Engineer: The target is a DUF2190 family protein, with the sequence: MPINNQTYNPLMTLTVVAGEALPANRFVDYSGNLCSAAKAALGATEIAWNNGDTASIITLGIAIVETADDFYKGDVVCTGANGKAANQSGSDPVVGRALDDASSGNYLRVLLTH

The starting minibinder is: SSFDFEAFERRAQAALANLEEVLEKDGGKDSEEAEFLLEALEQIVANMAEEFEQLIEEGPDDEEREEVLERFETFMESFETQIEQFLEALS

A model of the two together, with the target as the first chain:
Amino acid sequence: MPINNQTYNPLMTLTVVAGEALPANRFVDYSGNLCSAAKAALGATEIAWNNGDTASIITLGIAIVETADDFYKGDVVCTGANGKAANQSGSDPVVGRALDDASSGNYLRVLLTH
Amino acid sequence: SSFDFEAFERRAQAALANLEEVLEKDGGKDSEEAEFLLEALEQIVANMAEEFEQLIEEGPDDEEREEVLERFETFMESFETQIEQFLEALS
Repeated sequence: MPINNQTYNPLMTLTVVAGEALPANRFVDYSGNLCSAAKAALGATEIAWNNGDTASIITLGIAIVETADDFYKGDVVCTGANGKAANQSGSDPVVGRALDDASSGNYLRVLLTH
Repeated sequence: SSFDFEAFERRAQAALANLEEVLEKDGGKDSEEAEFLLEALEQIVANMAEEFEQLIEEGPDDEEREEVLERFETFMESFETQIEQFLEALS
């Protein structure tokens, strides 16, 4: 999402120390662990990381995340088990919005909004 | 060796204030994109502050406390680097 009047791309990555092995395309929490269901995710991985690595996490912009549920474009995205994208349940913290239709088990482009 | 959560949070807020000031000068502060960026960054800092506070409340021993500090320092360095990159892109 460009800032008005500027050549600017708001893609951001942040670094955390991985608290466990992190698969590619999964939500990660602020402690550097694979995100649990219904939690505020820091962002998502692009590649796999080993426990103790200084992992780079996509925090703003578009991330690709493996899904645990079906999504339609525009749907709210929350965290599910094992850092997968899930439908919102109750007041689950919102992580972003779906940019594609995706069936459970497929990958989804997520616009990270926090 | 003492942990100062408030110093880390002040550090994050200072970086955000610099970005906000530059966005205002370039007329971008009123844009929908600038507001989205600043709101998202504020939420990220708030979430990290909450996580740090929770970890400290758990009463870590000396080794665990050093690990917590390393995680926050890594986060803070990365956050400041990203803010610097935004500022450079706006200059």

Analyst: Every structure and binding outcome discussed here is a computational prediction, not a measurement.

Engineer: What's the predicted binding outcome of S31Q+M48Y+Q82K in the binder?

Analyst: A large reduction, with no reliable placement on the target. In the starting design, our baseline, M48 rests on target Y30, while Q82 contacts target M12, T13 and L14 and hydrogen-bonds to T13's backbone. Binder S31, in a loop, has no stable contact. The two interface mutations are the likelier causes, but neither is isolated.

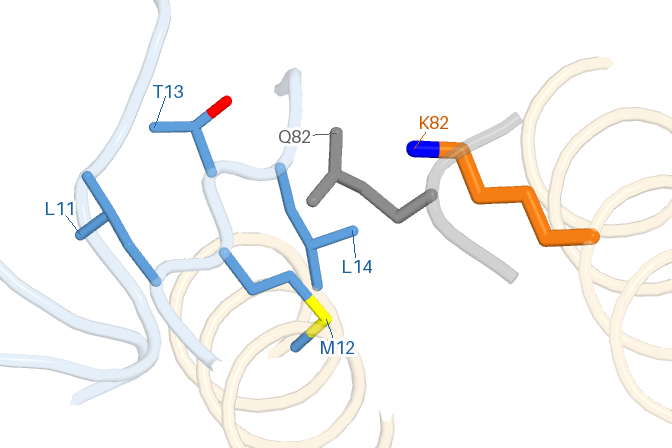
Q82K overlaid on the baseline pose, with the old side chain gray, the new one orange and target L11 to L14 blue. These views use one predicted model apiece and draw its polar contacts as dashes; the text counts only contacts that most of the models share.

Engineer: Is F86L predicted to bind less or more avidly than the baseline?

Analyst: About equally, so F86 stays. On helix 3, its ring covers target P10 and M12, whereas leucine only grazes P10. That coverage appears dispensable.

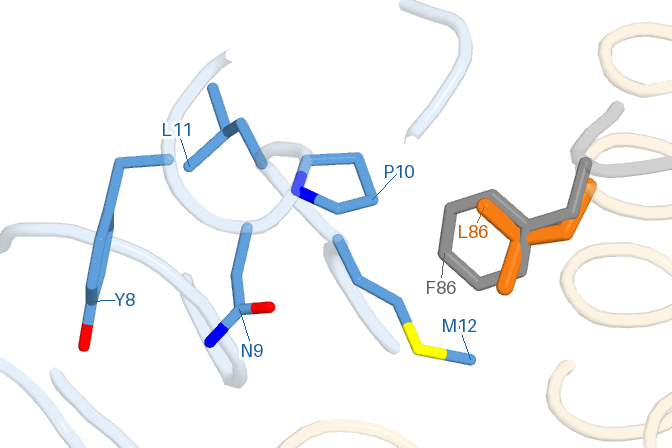
F86L beside target P10 and M12.

Engineer: I'm deciding whether to order E33M+A34K+L41R. Is it expected to bind better or worse?

Analyst: Far worse, and no dependable complex is predicted. On baseline helix 2, E33 touches target M1, A34 has no steady partner, and L41 lies against target M12 and L60. Arginine's charge may suit that hydrophobic patch poorly, though the other mutations could contribute.

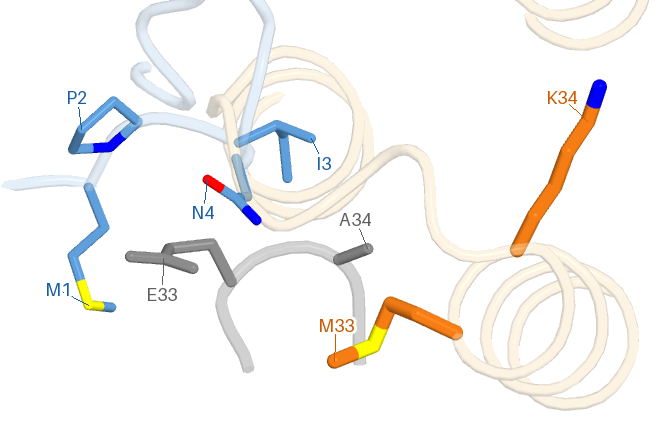
E33M+A34K overlaid on the baseline pose near target M1 to N4.

Engineer: What does I44F do to predicted binding?

Analyst: It reduces it sharply. I44, on helix 2, meets target T59, L60 and H114. Phenylalanine trades L60 for target M12, L14, Y30 and L42, while hydrogen bonds from binder E51 to target S31 and binder S78 to the target T15 side chain disappear. The larger ring touches more but may unsettle the surrounding fit.

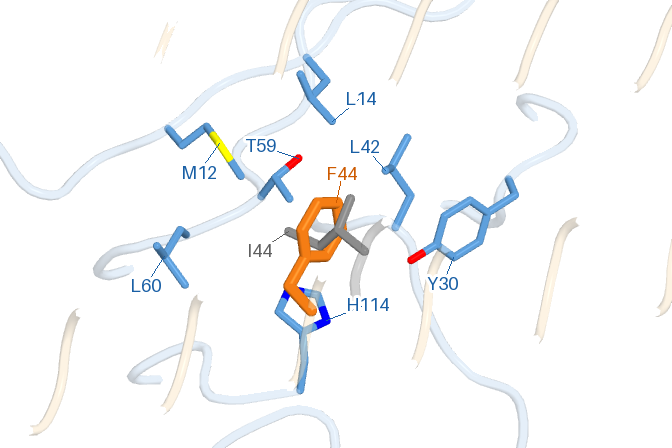
I44F among target M12, L14, Y30, L42, T59, L60 and H114.

Engineer: Does S78H bind less or more avidly in the predictions?

Analyst: Less avidly. S78, on helix 3, sits against target L14 and T15, hydrogen-bonding to both the backbone and side chain of T15. Histidine retains only the L14 contact, suggesting that a small hydroxyl fits this strand better.

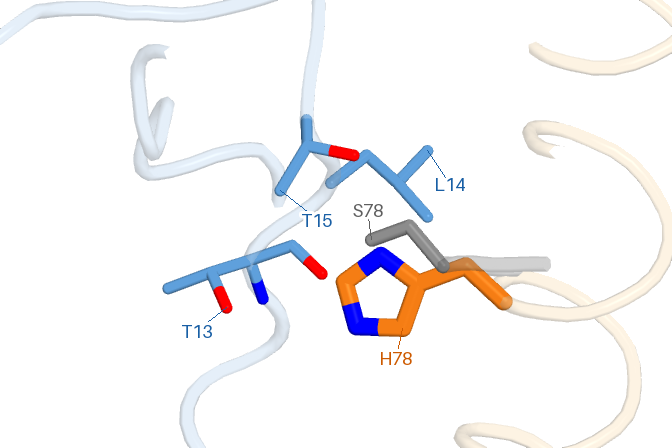
S78H beside target T13, L14 and T15.

Engineer: Should I expect better or worse binding from R71E+F75Q+Q82L?

Analyst: Much worse; the prediction finds no convincing pose. In the baseline, R71 touches target V17 and bonds to target S31's backbone, F75 contacts target L14, and Q82 bonds to target T13's backbone. This candidate reverses a charge, makes a hydrophobic position polar and removes an amide, all on helix 3, so the causes are inseparable.

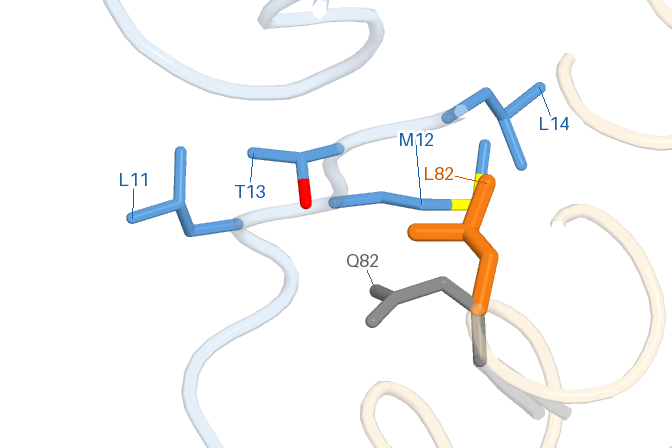
Q82L overlaid on the baseline pose beside target L11 to L14.

Engineer: What's the computed outcome of R71Y+T74D+L90I?

Analyst: No meaningful shift, so the baseline stands. Y71 keeps target V17, adds V16, Y30 and S31, and bonds to the Y30 and G32 backbones instead of S31's. D74 loses target T15, while I90 reaches target I3. Gains and losses may cancel.

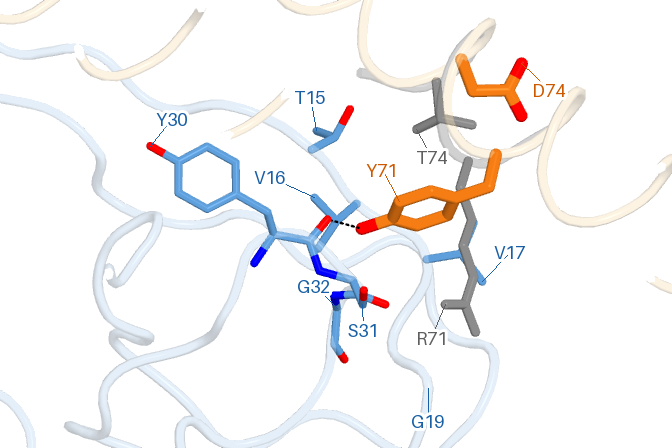
R71Y+T74D near target T15 to V17 and Y30 to G32.

Engineer: Would N47D+E51A+Q82S bind less or more avidly?

Analyst: About equally, as modelled, and it isn't kept. D47 still touches target Y30, A51 gives up the hydrogen bond to target S31, and S82 touches less but still bonds to target T13's backbone. Long side chains at binder positions 51 and 82 seem optional here.

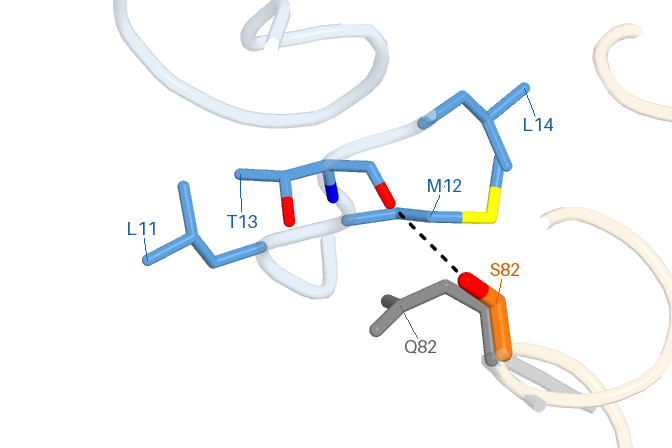
Q82S beside target L11 to L14.

Engineer: If I order L23F, is binding expected to be better or worse?

Analyst: Neither; it's predicted to be about the same, so L23 stays. Neither side chain at this helix 1 position consistently reaches the target.

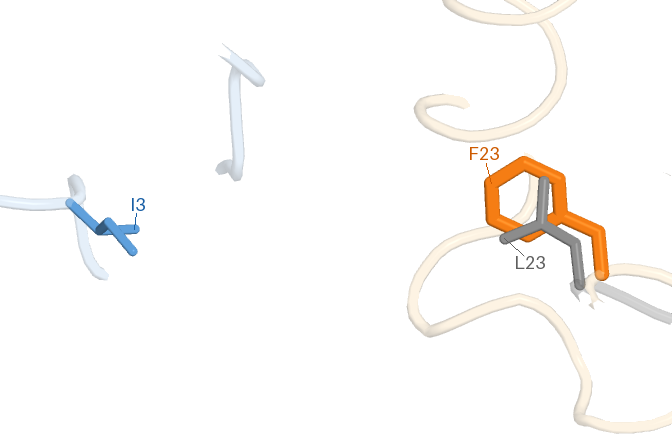
L23F with target I3.

Engineer: What's the predicted effect of F36L+Q43N+R71Q?

Analyst: An improvement, making this the new baseline. L36 drops the contacts with target M1 and T113. N43 hydrogen-bonds to target H114's backbone, where glutamine only touched that residue. Q71 keeps the target S31 backbone bond, and binder T74 picks up target V17. The shorter amide's new bond may help, but no mutation can take sole credit.

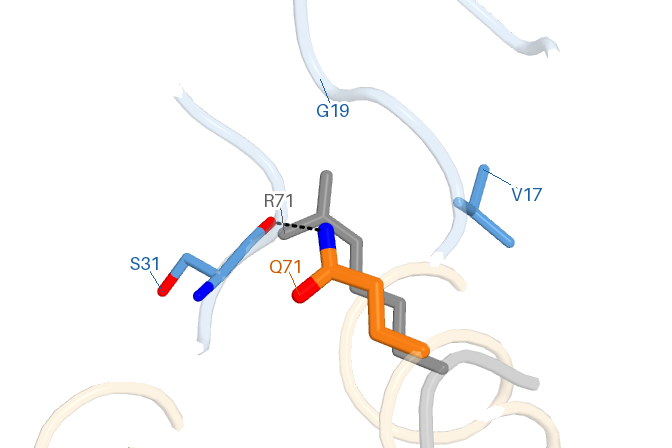
R71Q near target V17, G19 and S31.

Engineer: Is F75L modelled to bind less or more avidly than this baseline?

Analyst: More avidly in the prediction, and it carries forward. F75 touches target L14 and Y30; leucine keeps both and adds V16 and L42. Its branched shape may settle better into this hydrophobic patch, at least with its present neighbours.

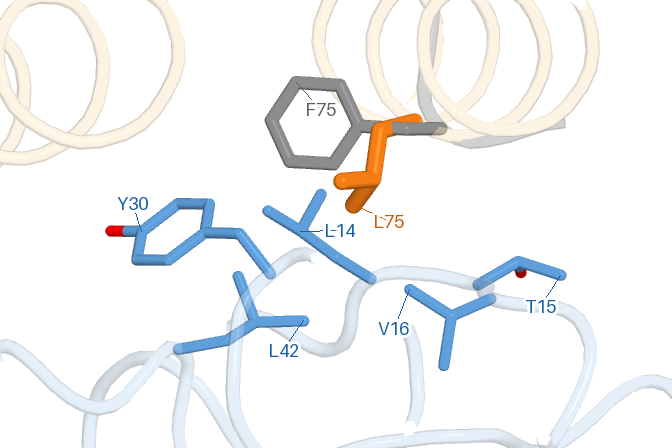
F75L among target L14, V16, Y30 and L42.

Engineer: I'm considering S78W. Better or worse?

Analyst: Worse; predicted binding drops steeply. Tryptophan still touches target L14 and T15 but exchanges both T15 hydrogen bonds for one to T13's backbone. Binder Q71 also loses target V17, and binder T74 loses target T15. As with histidine, bulk probably hinders a close approach to the strand.

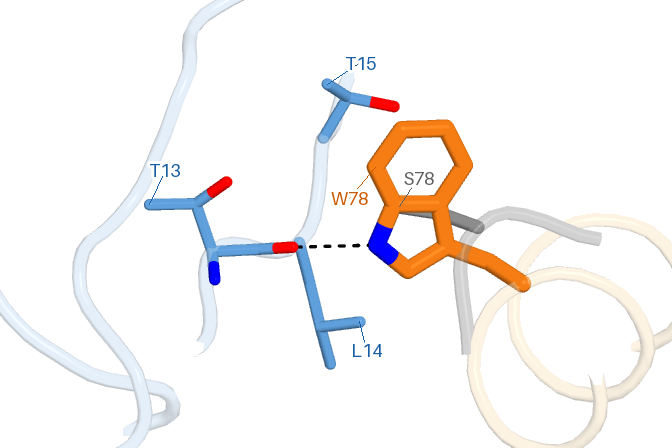
S78W beside target T13, L14 and T15.

Engineer: What's the modelled outcome of E51D+F52Y+F79I?

Analyst: A large reduction. Binder E51 and F52 both lean on target Y30, whereas D51 only brushes it and Y52 loses it. I79 keeps target L14, but the binder shifts position. Poorer packing around Y30 may matter, despite new contacts there from binder I44 and N47.

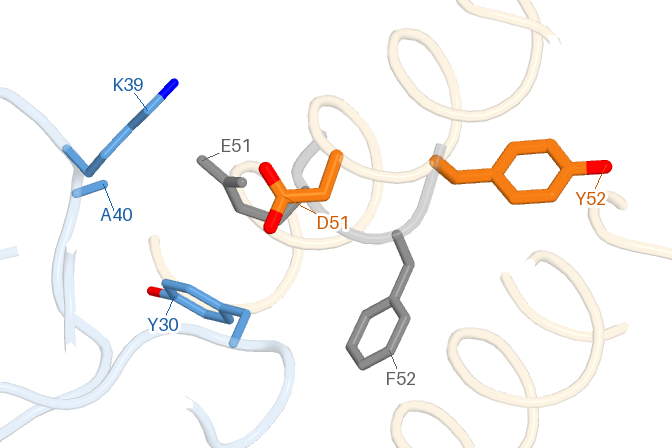
E51D+F52Y near target Y30, K39 and A40.

Engineer: Is A34L expected to bind less or more avidly?

Analyst: About equally, and it isn't adopted. Alanine's contact with target Y8 disappears and leucine finds no replacement, suggesting that this contact matters little.

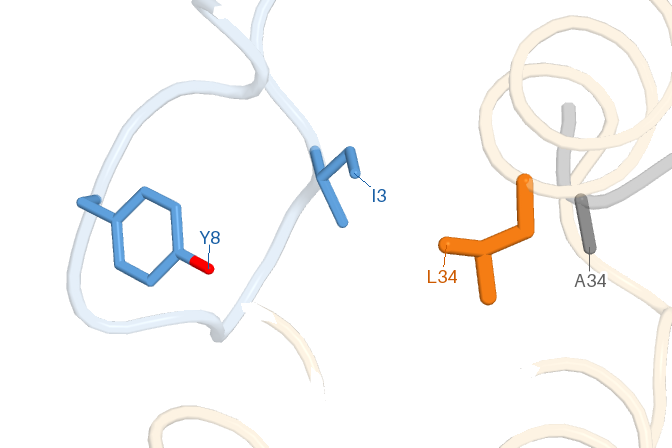
A34L with target I3 and Y8.

Engineer: Would L55Q bind better or worse than the baseline?

Analyst: Better; predicted binding improves, and it becomes the baseline. Both side chains, on helix 2, merely skim target S31, so the contacts don't explain the gain.

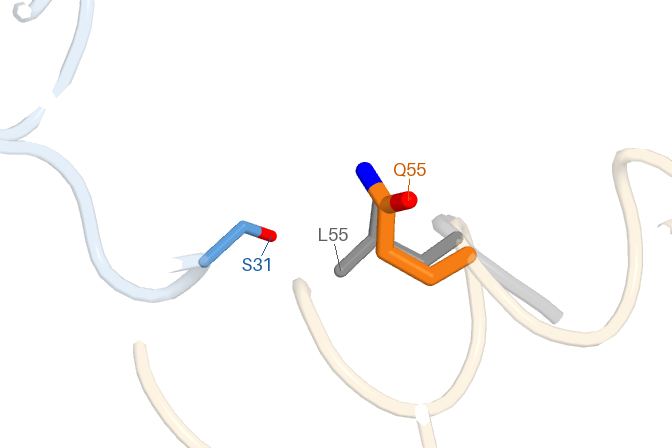
L55Q near target S31.

Engineer: What happens to predicted binding with T74H?

Analyst: It falls greatly, leaving no trustworthy pose. T74, on helix 3, rests against target T15. A ring may crowd that strand, but there are no reliable new contacts to confirm it.

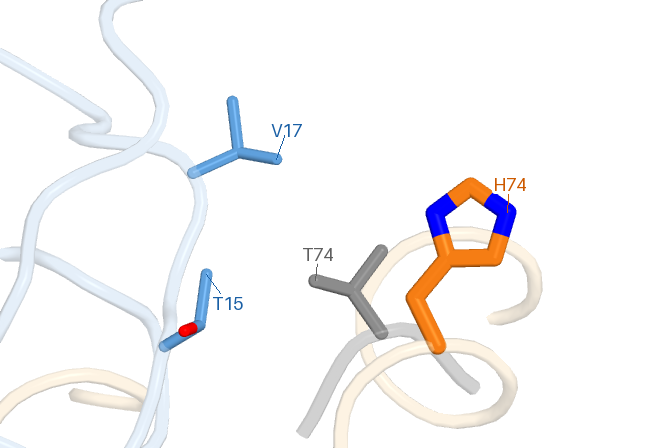
T74H overlaid on the baseline pose near target T15 and V17.

Engineer: Does D26E+Q71H+L75F bind less or more avidly?

Analyst: More avidly, by prediction, and all three carry forward. E26 loses a faint contact with target Y8. H71 keeps target V16, V17 and the V17 backbone bond, moving its other backbone bond from target S31 to Y30. The restored F75 touches target L14 and V16 and bonds backbone to backbone with T15. Binder N47 also gains a bond to target Y30. The best residue at 75 may depend on its neighbours, though nothing here isolates that.

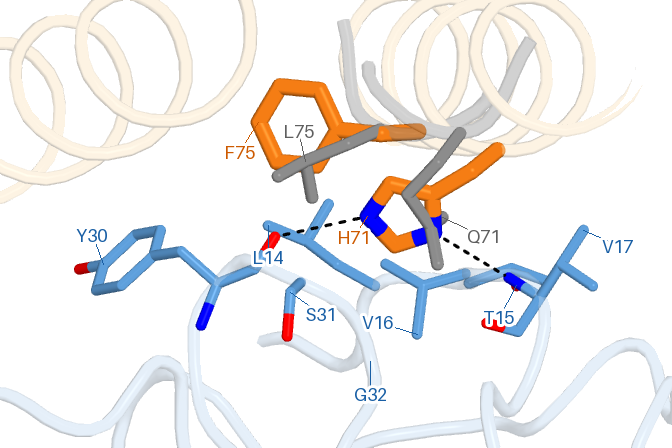
Q71H+L75F near target L14 to V17 and Y30 to G32.

Engineer: I'm weighing A46R+H71Q+I83L. Better or worse?

Analyst: Far worse in the prediction. Position 46 stays clear of the target, and L83 just grazes target M12. Q71 retains only its target V17 contact, without either of histidine's backbone bonds. That loss plausibly matters, but glutamine serves in earlier baselines, so the combination may be responsible.

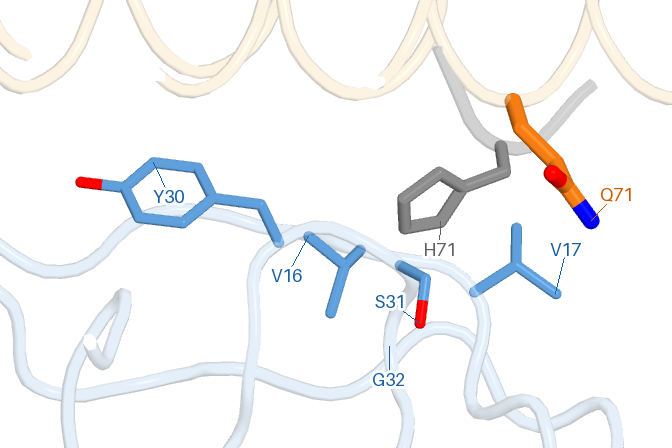
H71Q near target V16, V17 and Y30 to G32.

Engineer: Which design comes out best overall?

Analyst: The one carrying D26E+F36L+Q43N+L55Q+R71H, predicted to bind far better than the start, with a confidently modelled interface: SSFDFEAFERRAQAALANLEEVLEKEGGKDSEEAELLLEALENIVANMAEEFEQQIEEGPDDEEREEVLEHFETFMESFETQIEQFLEALS

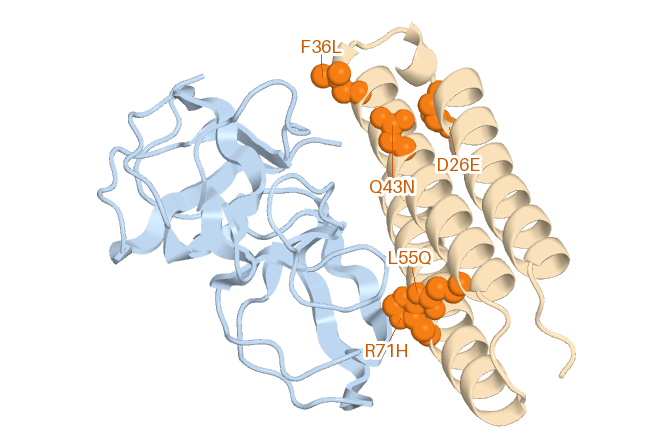
The final complex, with the target pale blue, the binder pale orange and side chains that differ from the start as orange spheres.

Engineer: What does this target want from a binder?

Analyst: The predictions favor helix 3 lying close along the target strand from M12 to V17. That means compact T74, a small hydroxyl at 78, and hydrophobic phenylalanine or leucine at 75, with binder F79 and Q82 against target L14. Binder position 71 suits a side chain that can hydrogen-bond to the target backbone, histidine in the best design.

On helix 2, they favor aliphatic L41, I44 and M48 against target M12, T59 and Y30 respectively, with the amides of N43 and N47 bonding to target H114 and Y30. They disfavor bulky rings at binder positions 44, 74 and 78. Charges at 41 or 82, glutamate at 71 and a polar residue at 75 also look risky, though that evidence comes only from combined mutations.